Editing a nanobody against an ABM domain-containing protein from Venturiales

Target sequence: MAETEAVTLIAILSPKPGKKERVIELMKKIVDGVIANEMGALQYEMFEDINTQEICFVEKYADGAAQKLHENTAYFTESIGALVKEDLLSKDYELRFLKTTAGFHVRS

Starting nanobody, numbered sequentially along the chain: QVQLVESGGALVQPGGSLRLSCAASGFDDDPTNQRWYRQAPGKEREWVAGMIVTIGIPSYEDSVKGRFTISRDDARNTVYLQMNSLKPEDTAVYYCNVIYRGQYWGQGTQVTVSS

A model of the two together, with the target as the first chain:
Amino acid sequence: MAETEAVTLIAILSPKPGKKERVIELMKKIVDGVIANEMGALQYEMFEDINTQEICFVEKYADGAAQKLHENTAYFTESIGALVKEDLLSKDYELRFLKTTAGFHVRS
Amino acid sequence: QVQLVESGGALVQPGGSLRLSCAASGFDDDPTNQRWYRQAPGKEREWVAGMIVTIGIPSYEDSVKGRFTISRDDARNTVYLQMNSLKPEDTAVYYCNVIYRGQYWGQGTQVTVSS
């Protein structure tokens, strides 16, 4: 029941000084994997915060099973593993799970 | 319902050691992250250590590297924080945090490092 509902979240990564481009490089590998393999990922966009240089993701999955599958892919675990082993972030990444209350995604 | 209970906080002298525990219950499947935070009086809560469950690789805030070790006992659904070479600056309430389709916090356990 809860796993049949869409899952929307924002992720925020805070690169250490001089590490932003390496973080982007690793995260692009995940993005490429999601594009190629995850039909249940309805939105998966990586952004740079213009002011803070933080890396932000907007993610939407068809359901909880799709989101769980994402966390278990080889490209997710490999790139996140590298991110942790190389000590690229100044603090643990943030995840905010969201529920839509108003608005639209794409104007039609 | 998700519950997190920390234990192990105590008063210790500088250079001493403590092990904190976080017992978790109420999860239907594995959480995404398990973490430790701390909050000193008058300061914001700060991240100390964490582990992404599917990866199992620990990460640490720079000031605690080499002194603190996070570990997990899957059979008991319990997360530990081994704290060695404690300093007065480590004095804080330590909180267990879990990401599981949201964030959950324990009540905290007090660690005091003082002569």

All structures and binding effects described here were computed, and none was measured.

The first mutant combined T32A in the binder's CDR1 with G102S in CDR3. T32 had rested against the target's helical E71 and hydrogen-bonded to it, while G102 only grazed target F97. Predicted engagement was reduced relative to the starting design, which was kept. The mutant could not be placed reliably on the target. Alanine may offer too little side chain to engage E71, but G102S could equally have been responsible.

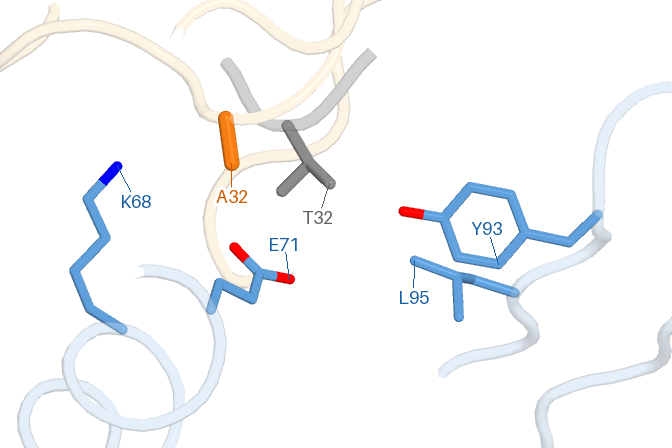
T32A near target K68, E71, Y93 and L95, with the old side chain gray, the new one orange and target residues blue. The close-ups each come from a single predicted structure, whose polar contacts are dashed; the text follows the consensus of the predictions, so the two can differ.

Next came R101L in CDR3, where the arginine had lain against target E3 and formed a salt bridge with it. The edit rendered the binder stickier in the prediction, and this became the best design so far. Leucine still touched E3 and also reached G64 and Q67 on a target helix. A salt bridge to an exposed loop is often worth little in water, so covering the helix with a compact nonpolar side chain was probably the better trade.

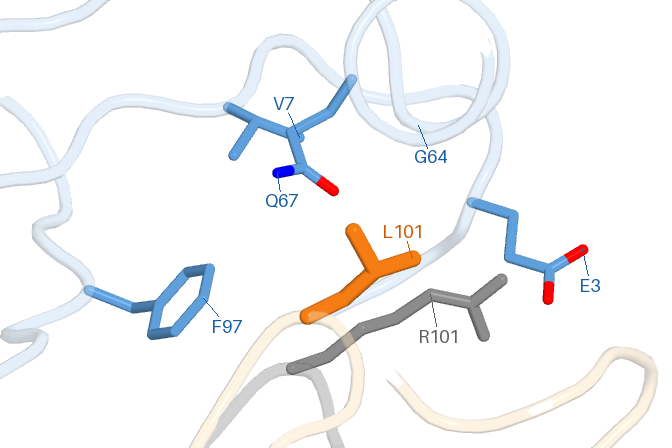
R101L with target E3, V7, G64, Q67 and F97.

On that background, a mutant carried D30N, I55D, Y100F and Y104M. D30 in CDR1 had made a backbone hydrogen bond to target K68, and I55 in CDR2 had leaned on the helical T77 and I80. In CDR3, Y100 had hydrogen-bonded to target E3 and Y104 had brushed M1. These edits left a much weaker predicted binder and were dropped. No dependable binding arrangement emerged. Putting a charge against I80 and removing the tyrosine hydroxyl near E3 were both plausible costs.

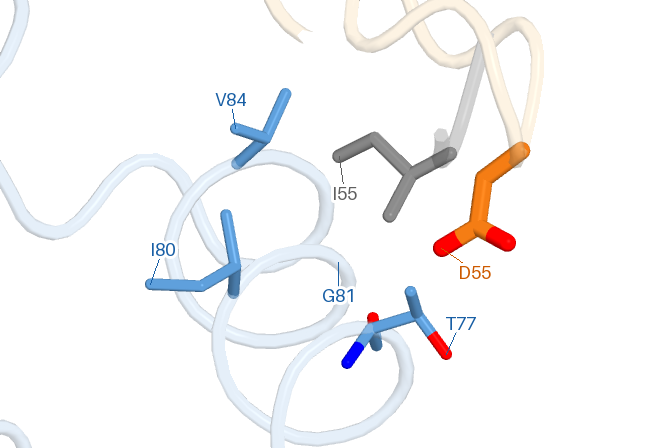
I55D with target T77, I80, G81 and V84.

D29N and R35A in CDR1 were then tried with I99P and L101I in CDR3. D29 had sat near the like-charged target E3, and R35 had formed a salt bridge with target D92 and a hydrogen bond to the Y93 backbone. I99 had covered target strand residues L95 and F97, and L101 had touched E3, G64 and Q67. Binding was predicted to be far looser than for the best design so far, and the edits were discarded. The mutant's position was uncertain, perhaps because it gave up a polar anchor and a hydrophobic contact together.

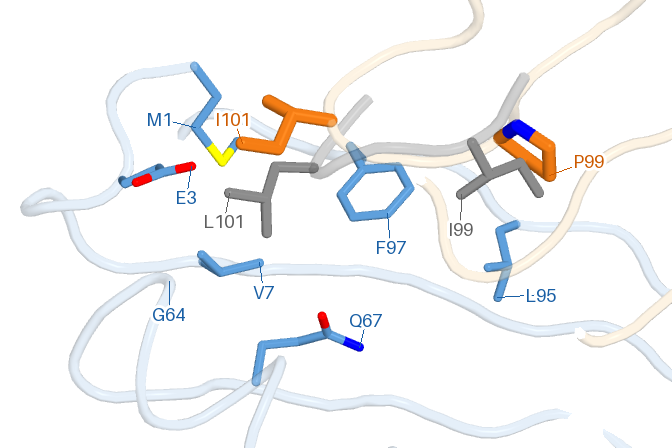
L101I and I99P laid onto the earlier design's pose, near target E3, G64, Q67, L95 and F97.

Another mutant paired I55S with Q103D. I55 had contacted target T77 and I80, and Q103 in CDR3 had hydrogen-bonded to the backbone of target L95. Against the target, this variant was predicted to perform far worse, so it was set aside. It had no trustworthy docked structure. Serine offers little nonpolar surface, and aspartate cannot donate a hydrogen bond as an amide can, so either edit might explain the loss.

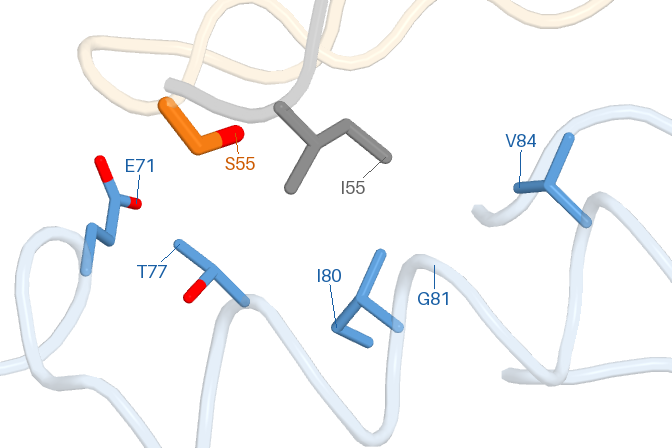
I55S with target E71, T77, I80, G81 and V84.

D30S and I55F altered the residue whose backbone bonded to target K68 and the one lying on T77 and I80. Predicted engagement fell sharply, and neither edit was kept. S30 preserved the backbone bond, but F55 held only T77, and a hydrogen bond from binder N33 to target D92 disappeared. The flat aromatic ring probably fitted the helix less well than branched isoleucine.

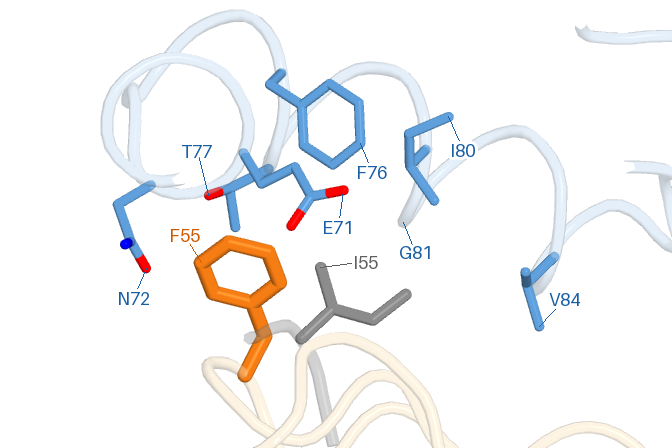
I55F beside target residues including F76, T77, I80, G81 and V84.

D30E alone lengthened the acidic residue that bonded through its backbone to target K68. The modelled binder was no more or less sticky, and the best design so far stayed unchanged. E30 made the same bond, as might be expected when an interaction does not depend on the side chain.

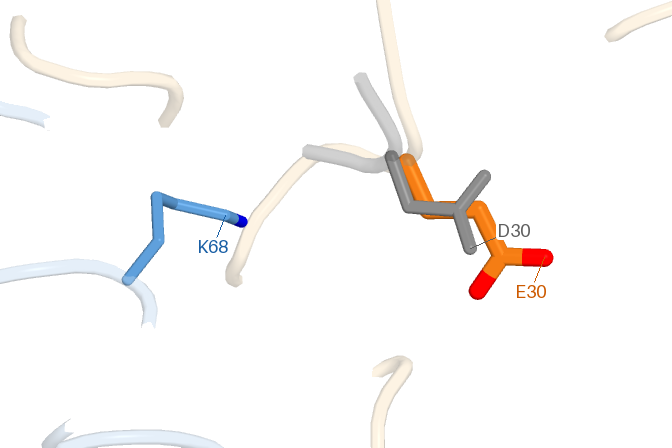
D30E with target K68.

S59I, in CDR2, replaced a serine that had just reached V84 on a target helix. It left the binder much weaker by prediction and was not adopted. Isoleucine did settle against V84, but binder N33 lost its bond to target D92. The added bulk may have shifted the binder, although the contacts hardly explain so large a drop.

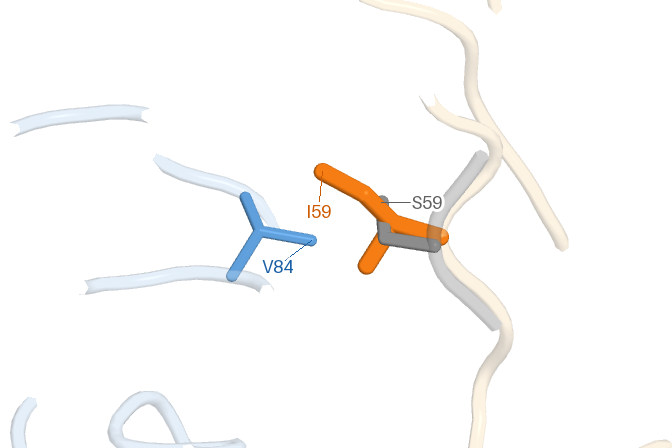
S59I with target V84.

The following mutant contained P31S, R35H, S59T and I99W. P31 in CDR1 had lightly touched target K68, and S59 had skimmed V84. R35 had held target D92 and Y93, while I99 had rested on L95 and F97. The prediction pointed to far looser binding, and all the edits were abandoned. No clear binding mode was found. Histidine lacks arginine's reach and dependable charge, and tryptophan may have crowded the strand, but their effects could not be separated.

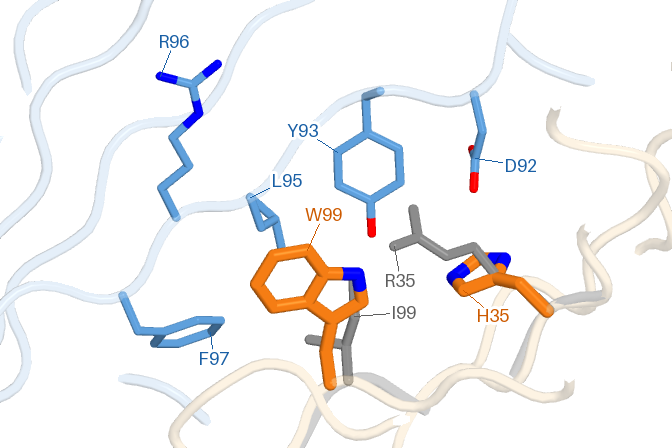
I99W and R35H laid onto the earlier design's pose, near target D92, Y93, L95, R96 and F97.

P31M by itself changed the proline that grazed target K68. This variant performed worse in the prediction and was not retained. Methionine found no lasting contact, and its neighbours suffered: binder D30 and N33 lost their bonds to target K68 and D92, and T32 no longer nestled against E71. Proline's rigidity probably helped hold CDR1 in shape.

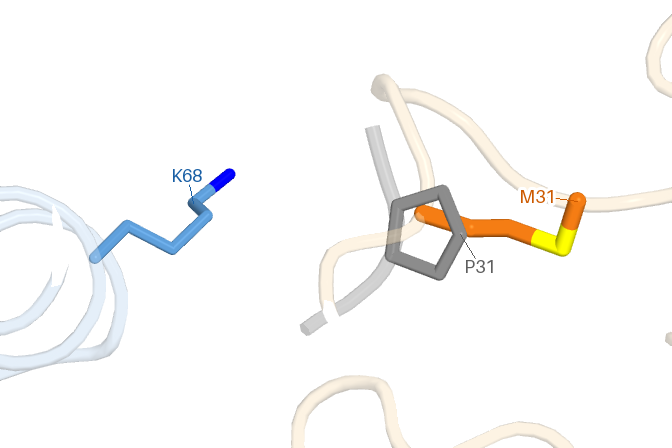
P31M with target K68.

Y100R and G102L both lay in CDR3, where Y100 had hydrogen-bonded to target E3 and G102 had brushed F97. Computed engagement was greatly reduced, so the pair was rejected. R100 bonded to target Q67 instead, and L102 made no persistent contact. Binder L101 gained target V7 and F97, but D30 and N33 lost their bonds to K68 and D92. A rearranged CDR3 may have gained contacts at the expense of CDR1.

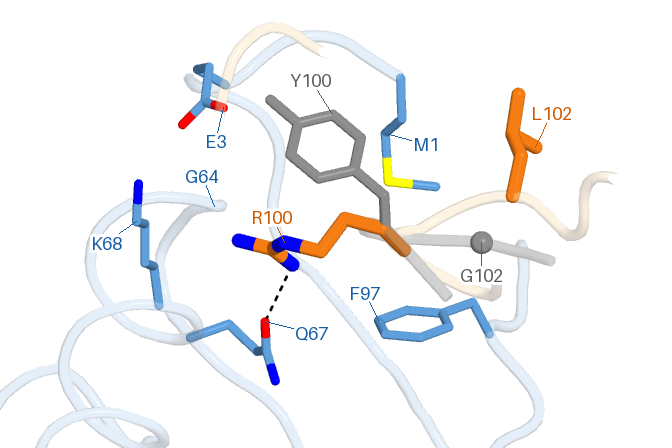
Y100R and G102L with target M1, E3, G64, Q67, K68 and F97.

I55F was then made alone, at the isoleucine lying on target T77 and I80. It rendered the modelled binder far less sticky and was dropped. Phenylalanine again touched only T77, while binder I52 lost target Y93 and I99 lost L95. This edit was therefore enough for a large loss without D30S, probably because the ring displaced nearby parts of the interface.

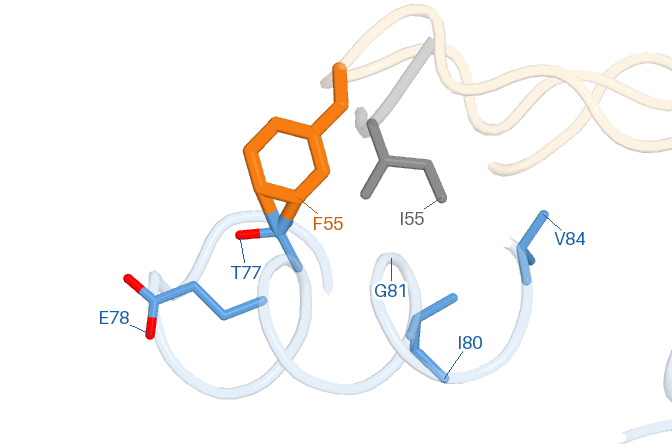
I55F with target T77, E78, I80, G81 and V84.

A further mutant brought together T32S, R35T, S59T and G102A. T32 had bonded to target E71 and R35 to D92 and Y93, while S59 and G102 had sat at the margins of V84 and F97. The result was a much weaker predicted binder, which was not pursued. Its placement could not be resolved. Threonine cannot replace arginine's salt bridge, making R35T a likely but unproven contributor.

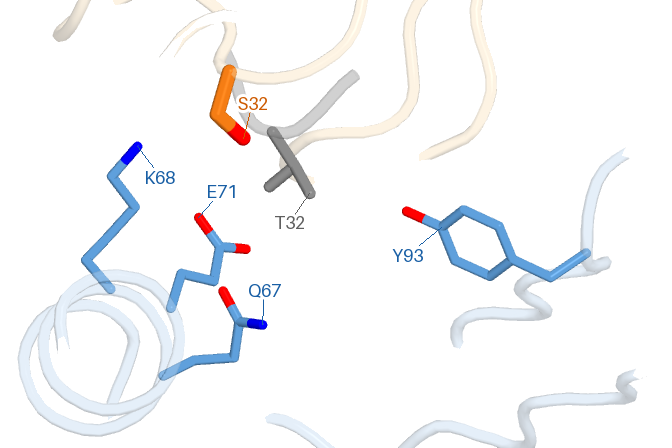
T32S laid onto the earlier design's pose, near target Q67, K68, E71 and Y93.

T32S was next paired with Q103N, trimming the residues that hydrogen-bonded to target E71 and to the L95 backbone. Binding was predicted to be tighter, and this mutant became the best design so far. Both smaller side chains kept their bonds. Binder D29 gained a salt bridge with target K68 and L101 reached V7, although N33 lost its bond to D92 and I99 lost L95. Keeping the polar groups while shedding bulk may have let the loops seat better, but neither edit was tested alone.

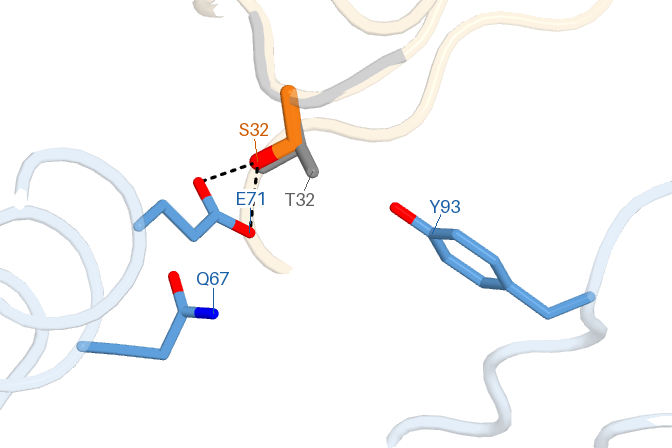
T32S with target Q67, E71 and Y93.

On this new background, S59E replaced the serine at the edge of target V84. The variant was predicted to perform far worse and was discarded. Glutamate lay against V84 but came close to the negatively charged target D92, and binder D29 lost its salt bridge with K68. Repulsion may have contributed, though the similar result with uncharged isoleucine suggested that size also mattered.

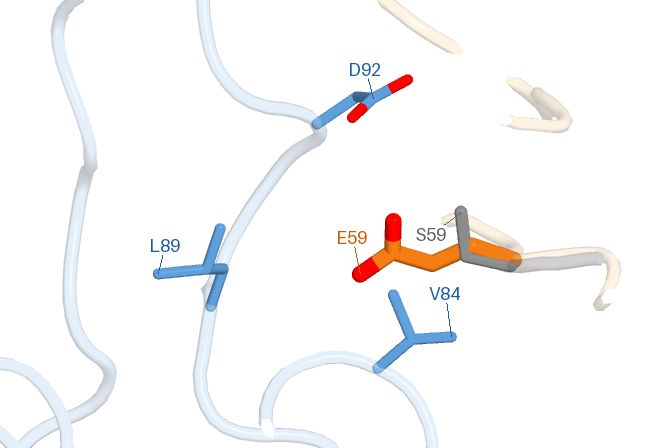
S59E with target V84, L89 and D92.

D28S and S32R in CDR1 were combined with T54I and I57L in CDR2. D28 had lacked a stable contact, and S32 had bonded to target E71. T54 had bonded to the E71 backbone, and I57 had rested on target V84 and K85. Predicted engagement improved, making this the best design so far. R32 stretched across target E71, F76 and L95 and hydrogen-bonded to Y93, while S28 only brushed E3. I54 met target N72, and L57 added G81 to its contacts. Binder I52 moved from target Y93 to I80, which I55 released. Broader coverage of the target's helices probably helped, though no single edit could be credited.

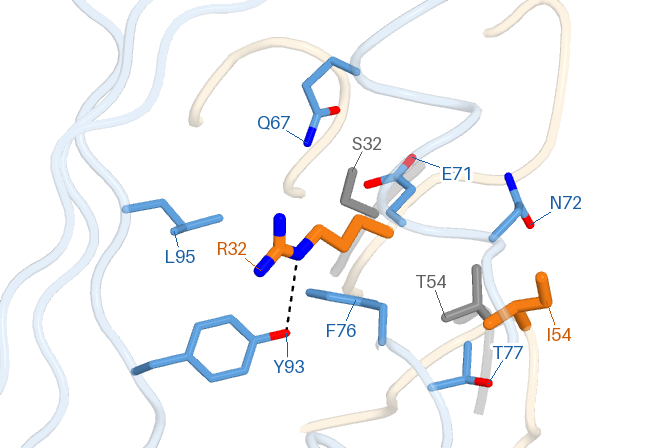
S32R and T54I with target Q67, E71, N72, F76, T77, Y93 and L95.

P31H, R35N, I52R and G102P were tried on that design. P31 and G102 had grazed target K68 and F97, R35 had gripped D92 and Y93, and I52 in CDR2 had lain on I80. These edits rendered the binder far less sticky in the prediction and were not kept. No convincing complex was obtained. Losing the salt bridge, placing a charge against I80 and moving prolines within the loops could each have hurt.

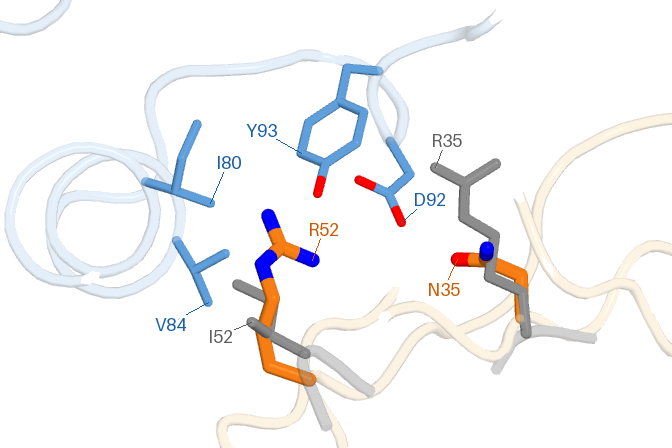
I52R and R35N laid onto the earlier design's pose, near target I80, V84, D92 and Y93.

The best design overall thus carried D28S, T32R (by way of serine), T54I, I57L, R101L and Q103N. It was predicted to bind far better than the starting nanobody, with a confidently modelled interface.

Final sequence: QVQLVESGGALVQPGGSLRLSCAASGFSDDPRNQRWYRQAPGKEREWVAGMIVIIGLPSYEDSVKGRFTISRDDARNTVYLQMNSLKPEDTAVYYCNVIYLGNYWGQGTQVTVSS

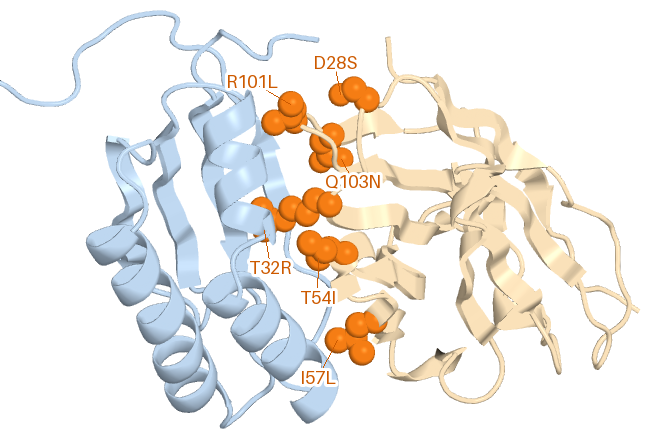
The final complex, with the target pale blue, the binder pale orange and side chains that differ from the start as orange spheres.

For this target, the predictions favor aliphatic binder side chains over its helices and strand: I52, I54, I55 and L57 along the target surface from N72 to K85, I99 on L95 and F97, and L101 on G64, Q67 and K68. They also favor a long side chain such as arginine at binder position 32, and an amide at 103 for the target's L95 backbone. R35 appears to anchor the binder to target D92 and Y93, although it was only ever changed alongside other residues. In the binder's framework, W47 covers target K91 and D92, while D62 and K65 pair with K16 and D87, all untested by editing.

The predictions favor keeping proline at binder position 31 and a small serine at 59, while position 30 accepts either acidic residue. They argue against an aromatic ring at 55 and bulk or negative charge at 59. Less certainly, they discourage polar residues at 52 or 55, shortening R35 and replacing G102.